# A minibinder at the surface of a CENP-V/GFA domain

The surface this minibinder covers belongs to a CENP-V/GFA domain-containing protein from leotiomyceta. Its strands and loops present a nonpolar patch of valine, isoleucine and methionine, alongside lysines, acidic side chains and exposed backbone. Two helices of the 92-residue binder lie against it.

Target sequence: MTLSGSCMCGEIAYSSSSEPKVTALCHCVDCQKWTGSAYTSNAVVPEDSFQVKKGEPKWYDTIGESGGKNRHFFCSNCGSSLYGKLDIMPGDIVIKAGSLDNGATNLNNNVDVEFYCKDRVGFVAQQEEAKQLPRFIGSS

Starting binder sequence: SEERERRFYRALRRIYDFLAEIYQHHGEDGRLTAAQRAELYDFFVHYLRREARRFGLPGYRRLTRDDFDRFFAAHGNRATADEFERFLRRLA

The two are predicted to dock like this:
């Protein structure tokens, strides 16, 4: 199933020819700040299946706990958070599911894993069928 | 059914691809710490049980930590999804 997404103003659009490998919620503080929300909703797709079809997103980098770069792509006109590219996941694009054209409903209520559950805001219930991780996989 | 089984293994192959990429970065020489291996094993067993339930298939309770560790020791961090699927089918 092909995925498509765009920013609020429509200046940036992207697609993925692949279904998500994994769907996830991330509760980390950076994700909270980036979205102004309690967490991000994410769809992980192979980078070779991902294409920016319109416009040119801007990005902002943070450094993760492992020392790797976390690149946050967004629309500089409307501020929409679109996708991320992480050095720790070099073959993947992490789509912010809220930027999909039908929003997060494109994920059919599937959440495989929740990352950074140590930062979960108290009013947010965990997803019962999702794997719960205090941090990211493999961090030590 | 055979179609349900195909969808089940397709789902497992997708999560395997995600995990394999992580192995390549966290196991720089193919070695993860014991804590990291335990976390990955727990993740995969959770997902395996969930998908078996969702697709109405028997659980794969036979996957042990030793089996998981032996698979990656034998195949390294570049083991393919085809190799992993064949491994799981032998345990079934």
């Amino acid at each position: 199933m092909t995925l498509s997404g765009s920013c609020m103003c429509g200046e940036i659009a992207y697609s993925s020819s692949s279904e998500p490998k994994v769907t996830a919620l991330c509760h980390c503080v950076d994700c909270q700040k980036w979205t102004g929300s309690a967490y991000t909703s994410n769809a992980v797709v192979p980078e070779d299946s991902f294409q920016v079809k319109k416009g040119e997103p801007k990005w902002y980098d943070t450094i993760g706990e492992s020392g790797g770069k976390n690149r946050h792509f967004f629309c500089s006109n409307c501020g929409s958070s679109l996708y991320g590219k992480l050095d720790i996941m070099p073959g993947d694009i992490v789509i912010k599911a809220g930027s999909l054209d039908n929003g997060a409903t494109n994920l059919n209520n599937n959440v495989d894993v929740e990352f950074y559950c140590k930062d979960r805001v108290g009013f947010v219930a965990q997803q019962e069928e999702a794997k719960q991780l205090p941090r990211f996989i493999g961090s030590s | 059914s055979e179609e349900r089984e195909r969808r089940f293994y397709r789902a497992l192959r997708r999560i395997y691809d995600f995990l394999a990429e992580i192995y390549q970065h966290h196991g720089e020489d193919g070695r993860l710490t014991a804590a990291q291996r335990a976390e990955l094993y727990d993740f995969f067993v959770h997902y395996l049980r969930r998908e078996a339930r969702r697709f109405g298939l028997p659980g794969y309770r036979r996957l042990t930590r030793d089996d998981f560790d032996r698979f990656f020791a034998a195949h390294g961090n570049r083991a393919t999804a085809d190799e992993f699927e064949r491994f799981l089918r032998r345990l079934a």

All structures and binding effects here come from computation, and none is an experimental observation. Each candidate makes one or more swaps in the parent sequence, meaning the best binder so far.

## Contacts along both helices

Problem: What does shortening an acid in the first helix, Glu21Asp, do?

Solution: Predicted binding is essentially unchanged, and the parent sequence stays. Aspartate keeps the salt bridge to target Lys21 but loses contact with target Met89, Pro90 and Gly91, suggesting that this reach is dispensable.

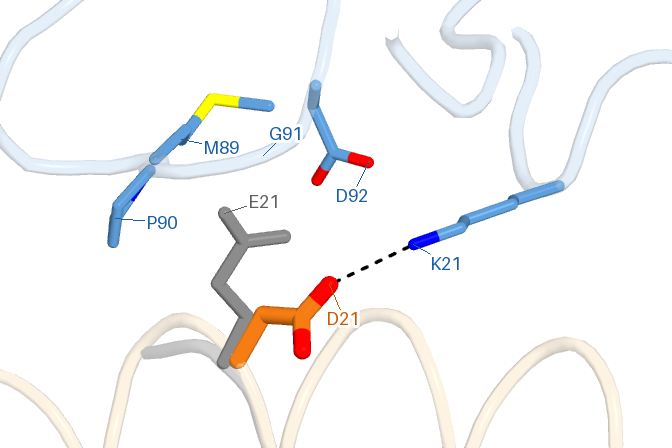
Glu21Asp, with the old side chain gray, the new one orange, and target Lys21 and Met89 through Asp92 blue. Each close-up shows one of several predicted models, with close polar atoms joined by dashes; the text counts only contacts that most of the models share.

Problem: How does Tyr47Met fare in the second helix?

Solution: It is predicted to boost binding and joins the parent sequence. Methionine rests against target Asp112 as tyrosine did, while binder Glu21 loses its salt bridge to target Lys21. These contacts do not explain the gain.

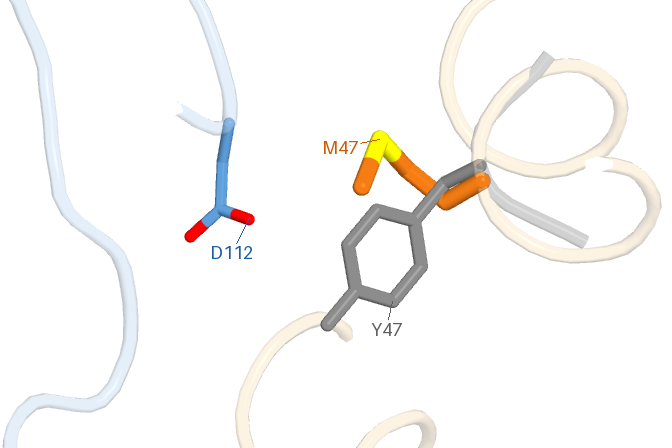
Tyr47Met beside target Asp112.

Problem: What follows from Phe18Gln/Met47Asn/Arg53His?

Solution: Predicted binding is sharply reduced, and the candidate cannot be placed reliably on the target. In the parent sequence, Phe18 nestles among target Lys21, Val22, Val44, Met89 and Ile137. Polar glutamine may suit that largely greasy site poorly, but the binder's contacts with target Asp112 and Glu129 are also at stake.

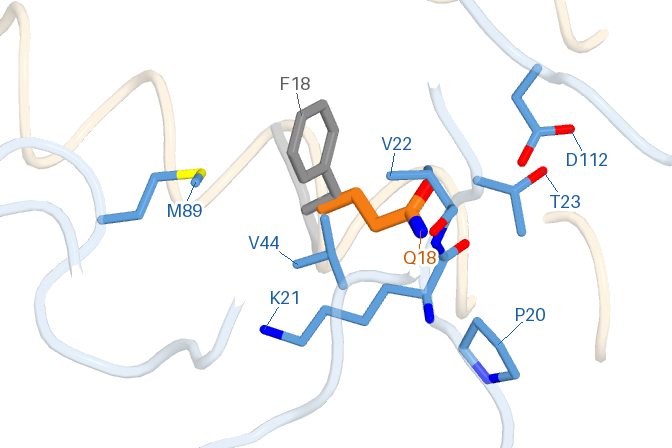
Phe18Gln, overlaid on the parent's pose, near target Val22, Val44 and Met89.

Problem: And Phe18Ile/His25Arg/Arg53Tyr?

Solution: These swaps are expected to hurt greatly, and no dependable complex emerges. Isoleucine is nonpolar but lacks the ring's breadth. Binder His25's hydrogen bond to target Asp87 and Arg53's salt bridge to target Glu129 could matter too.

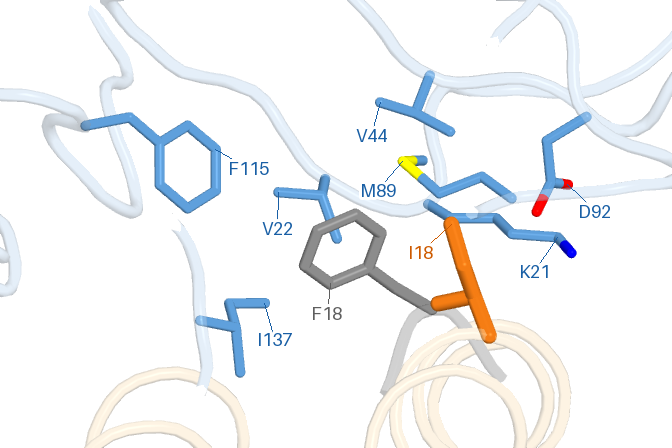
Phe18Ile among target Val22, Val44, Met89 and Ile137.

Problem: What about Asp17Glu/Phe18Val/Glu21Leu?

Solution: The trio is predicted to diminish binding severely, leaving the binder's placement uncertain. Valine may underfill the nonpolar site, while leucine cannot copy Glu21's side-chain hydrogen bond to target Gly91. Replacing binder Phe18 is common to these setbacks, though no candidate isolates it.

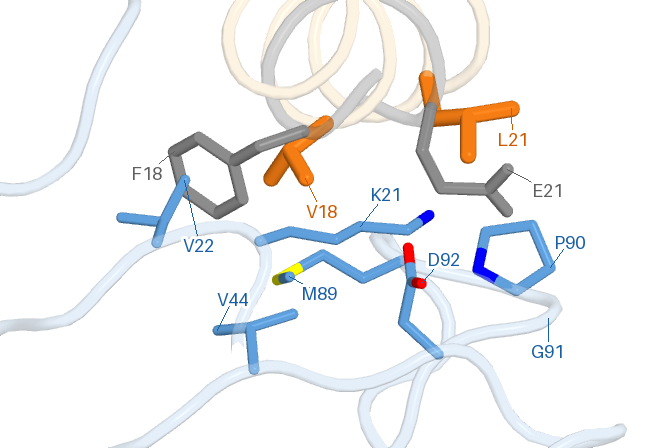
Phe18Val and Glu21Leu with target Val22, Val44, Met89 and Gly91.

Problem: What does adding a hydroxyl through Phe43Tyr do?

Solution: Predicted binding is reduced. The ring still meets target Val113, Lys131 and Ile137, while contacts shift elsewhere, with binder Glu21 leaving target Met89 and Pro90. The hydroxyl may be costly to bury in these mostly nonpolar surroundings.

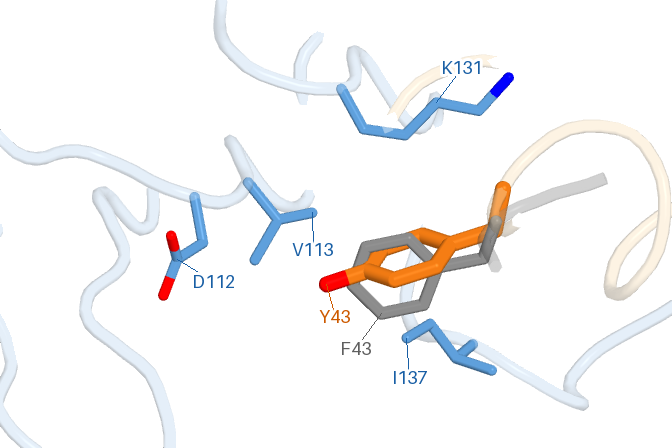
Phe43Tyr with target Val113, Lys131 and Ile137.

## The target's acidic loops

Problem: How does Met47Arg/Arg50Asn/Arg54Gln compare with the parent sequence, which still carries only Tyr47Met?

Solution: It is expected to hurt badly, and yields no trustworthy bound arrangement. The parent's Arg50 and Arg54 form salt bridges with target Asp112 and Glu129, respectively. Shorter, neutral amides cannot do that, and the new Arg47 apparently does not compensate.

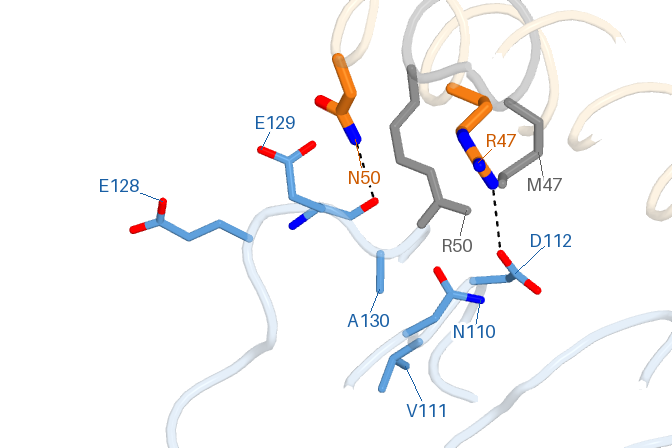
Arg50Asn and Met47Arg near target Asn110, Asp112 and Glu129.

Problem: What happens with His25Tyr/Arg50Tyr/Arg54Tyr?

Solution: Predicted binding is greatly reduced, with no reliable geometry to inspect. Tyrosine can donate a hydrogen bond but offers the target's acids no positive charge, a plausible cause that this combination cannot establish.

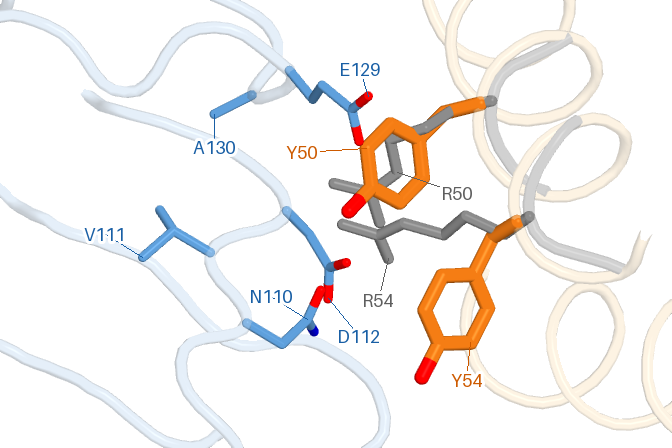
Arg50Tyr and Arg54Tyr, overlaid on the parent's pose, near target Asn110, Asp112 and Glu129.

Problem: Where does Arg50Lys leave things?

Solution: Predicted binding is about the same, so arginine stays. Lysine preserves the salt bridge to target Asp112 and the hydrogen bond to target Val111's backbone. It also bonds to target Asn110, which binder Arg54 releases.

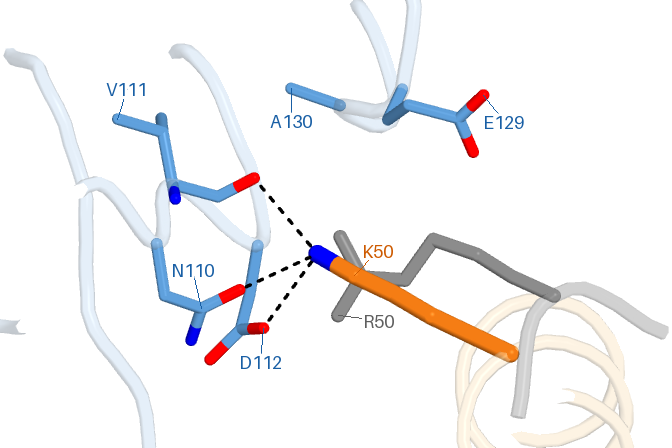
Arg50Lys with target Asn110, Val111 and Asp112.

Problem: And Arg50Tyr by itself?

Solution: This swap alone is predicted to diminish binding drastically, and the binder finds no convincing position. Set beside the lysine result, it suggests that the site around target Asp112 needs a long, flexible, positively charged partner.

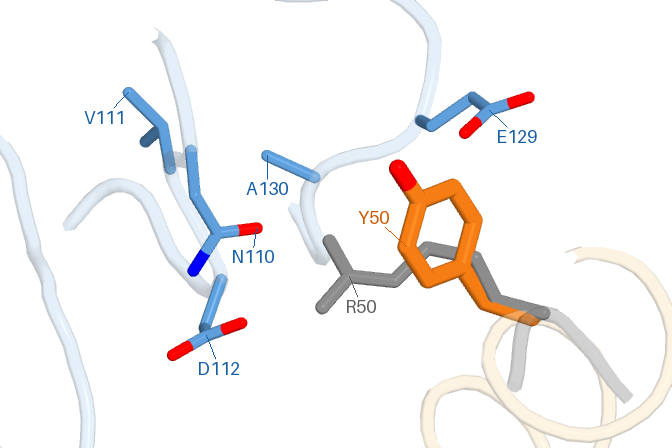
Arg50Tyr, overlaid on the parent's pose, near target Val111, Asp112 and Glu129.

## The nonpolar patch and its rim

Problem: What does Leu19Ile/Glu21Arg/Glu39Gln do?

Solution: It is expected to hurt binding. Binder Arg21 loses glutamate's contacts with target Met89 through Gly91 and sits near target Lys21. Because aspartate sheds those contacts harmlessly, charge repulsion is a reasonable suspect. However, binder Ile19 makes no lasting contact, Gln39 lacks glutamate's hydrogen bond to target Ser140, and binder His25 loses contacts too.

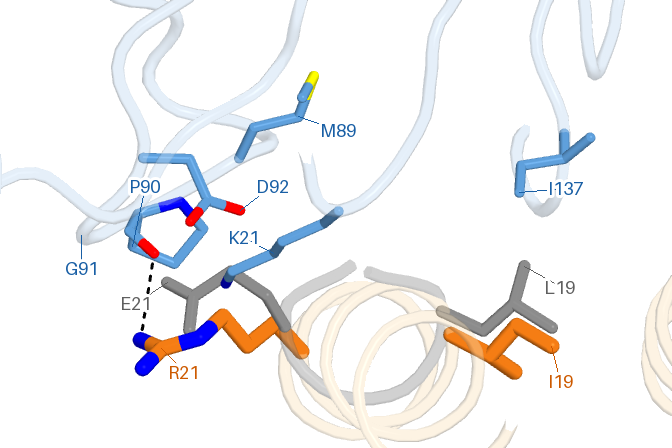
Glu21Arg and Leu19Ile with target Lys21, Met89, Gly91 and Ile137.

Problem: What comes of trimming a side chain with Ile15Val?

Solution: Predicted binding is effectively unchanged, and the swap is set aside. Either side chain only grazes target Lys21 and Val22.

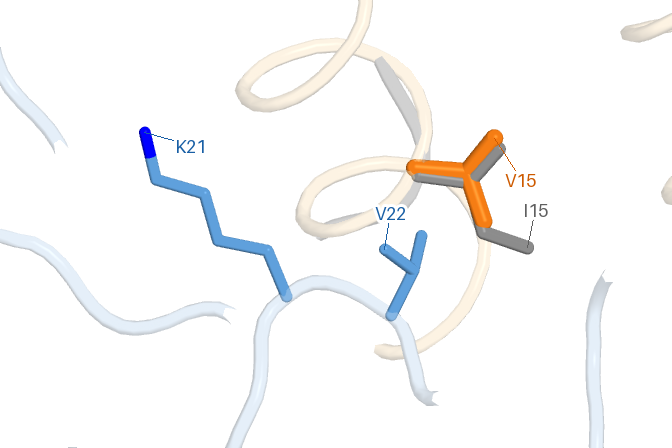
Ile15Val near target Lys21 and Val22.

Problem: How does Arg14Pro/Ile22Met/Arg54Met fare?

Solution: Predicted binding is far lower, and the new contacts cannot be read with confidence. The swaps remove the arginines that pair with target Glu19 and Glu129 and reshape the side chain against target Phe136 and Ile137. Proline may also disrupt the first helix.

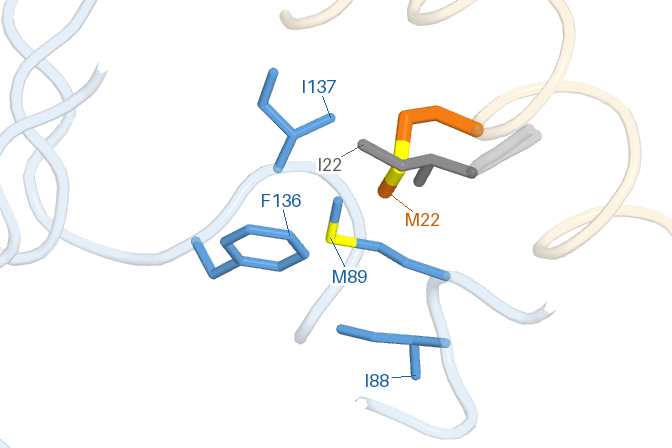
Ile22Met among target Ile88, Met89, Phe136 and Ile137.

Problem: What about Glu39Thr?

Solution: Predicted binding holds steady, and glutamate stays. Threonine trades hydrogen bonds with target Gly138 and Ser140 for packing against target Ile137, perhaps an even exchange.

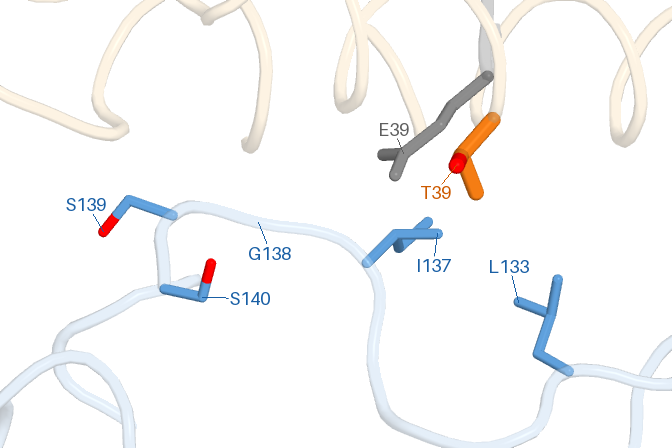
Glu39Thr beside target Ile137, Gly138 and Ser140.

Problem: What does lengthening an acid through Asp42Glu do?

Solution: It leaves predicted binding much as it was and is not kept. Both acids merely brush target Lys131.

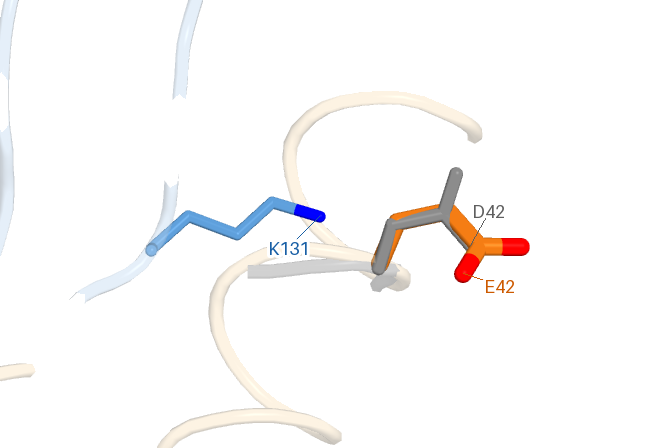
Asp42Glu near target Lys131.

Problem: What follows from exchanging rings in His46Phe?

Solution: Predicted binding is improved, and Phe46 joins Met47 in the parent sequence. Histidine's hydrogen bonds to the backbone of target Glu129 and Lys131 disappear, while phenylalanine lies across both residues and Ala130. Nonpolar coverage may be worth more here than bonds that compete with water.

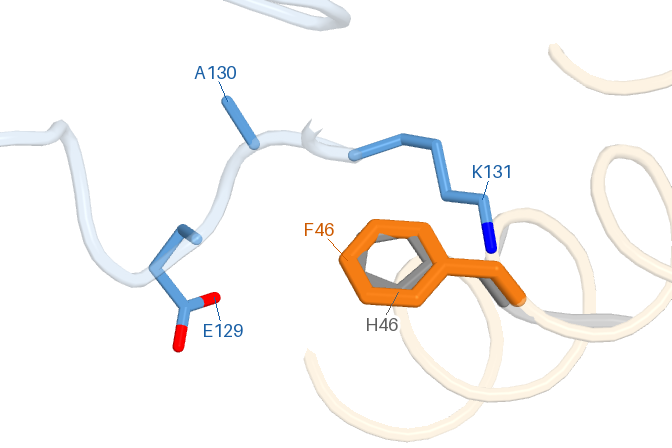
His46Phe with target Glu129, Ala130 and Lys131.

Problem: How does moving a branch point with Ile22Leu play out?

Solution: It is predicted to diminish binding, so isoleucine stays. Isoleucine touches target Met89, Phe136 and Ile137, whereas leucine reaches only Ile137. Since the two are isomers, shape seems to make the difference.

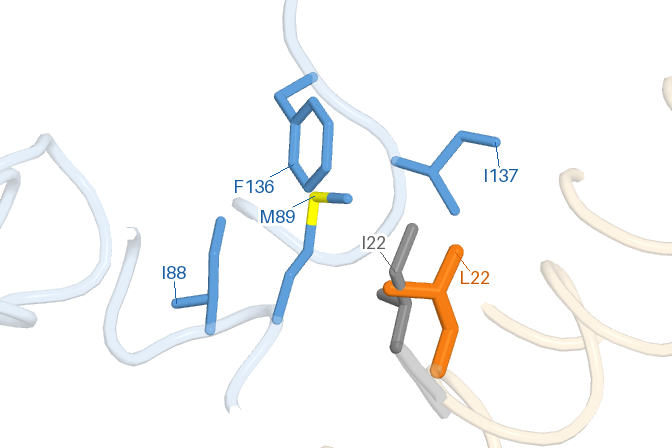
Ile22Leu among target Met89, Phe136 and Ile137.

Problem: What happens with Ile15Val/His26Tyr/Gln36Arg?

Solution: The combination is expected to help and becomes the parent sequence. Tyr26 settles against target Ile88, which histidine only skims. Arg36 hydrogen-bonds to target Gly138's backbone, where the outgoing glutamine has no stable contact. Binder Val15 remains peripheral and was neutral alone, so the gain probably comes from one or both of the other swaps.

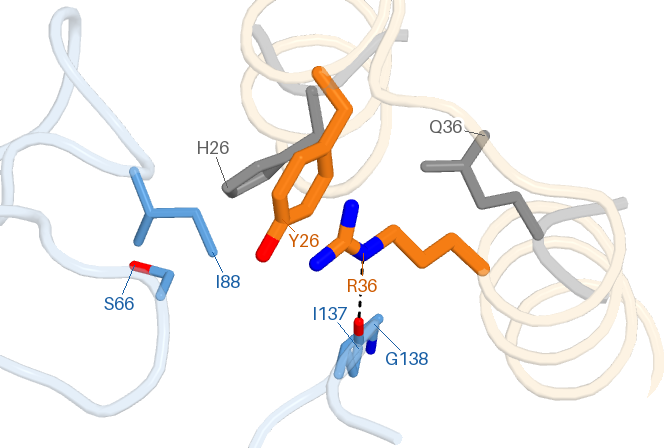
His26Tyr and Gln36Arg with target Ser66, Ile88, Ile137 and Gly138.

## The whole interface

The best design overall carries Ile15Val/His26Tyr/Gln36Arg/His46Phe/Tyr47Met. Its predicted binding is greatly improved over the start, and its interface is modelled with confidence.

Final binder sequence: SEERERRFYRALRRVYDFLAEIYQHYGEDGRLTAARRAELYDFFVFMLRREARRFGLPGYRRLTRDDFDRFFAAHGNRATADEFERFLRRLA

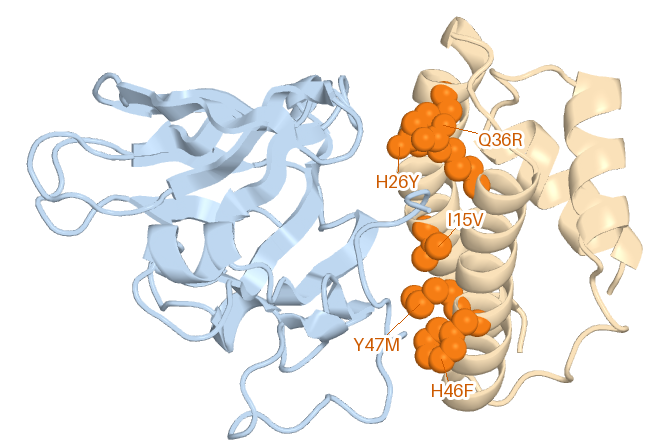
The final complex, with the target pale blue, the binder pale orange and side chains that differ from the start as orange spheres.

The predictions favor a closely fitted nonpolar center, with binder Phe18, Ile22, Leu40 and Phe43 covering the patch around target Met89 and Ile137. Single swaps support Ile22 and Phe43, whereas the case for Phe18 rests on combined swaps and Leu40 is untested. Opposite target Asp112, they favor arginine or lysine at binder position 50 and methionine over tyrosine at 47. Nearby, phenylalanine is preferred to histidine at 46, and Arg54 is probably worth keeping. Tyr26 and Arg36 are favored together at the rim, while positions 15, 39 and 42 tolerate modest changes.

The predictions argue against tyrosine at binder position 43 or 50 and leucine at 22. Less certainly, they also discourage removing the ring at 18, putting proline in the first helix, or placing a positive charge at 21, beside the target's lysine.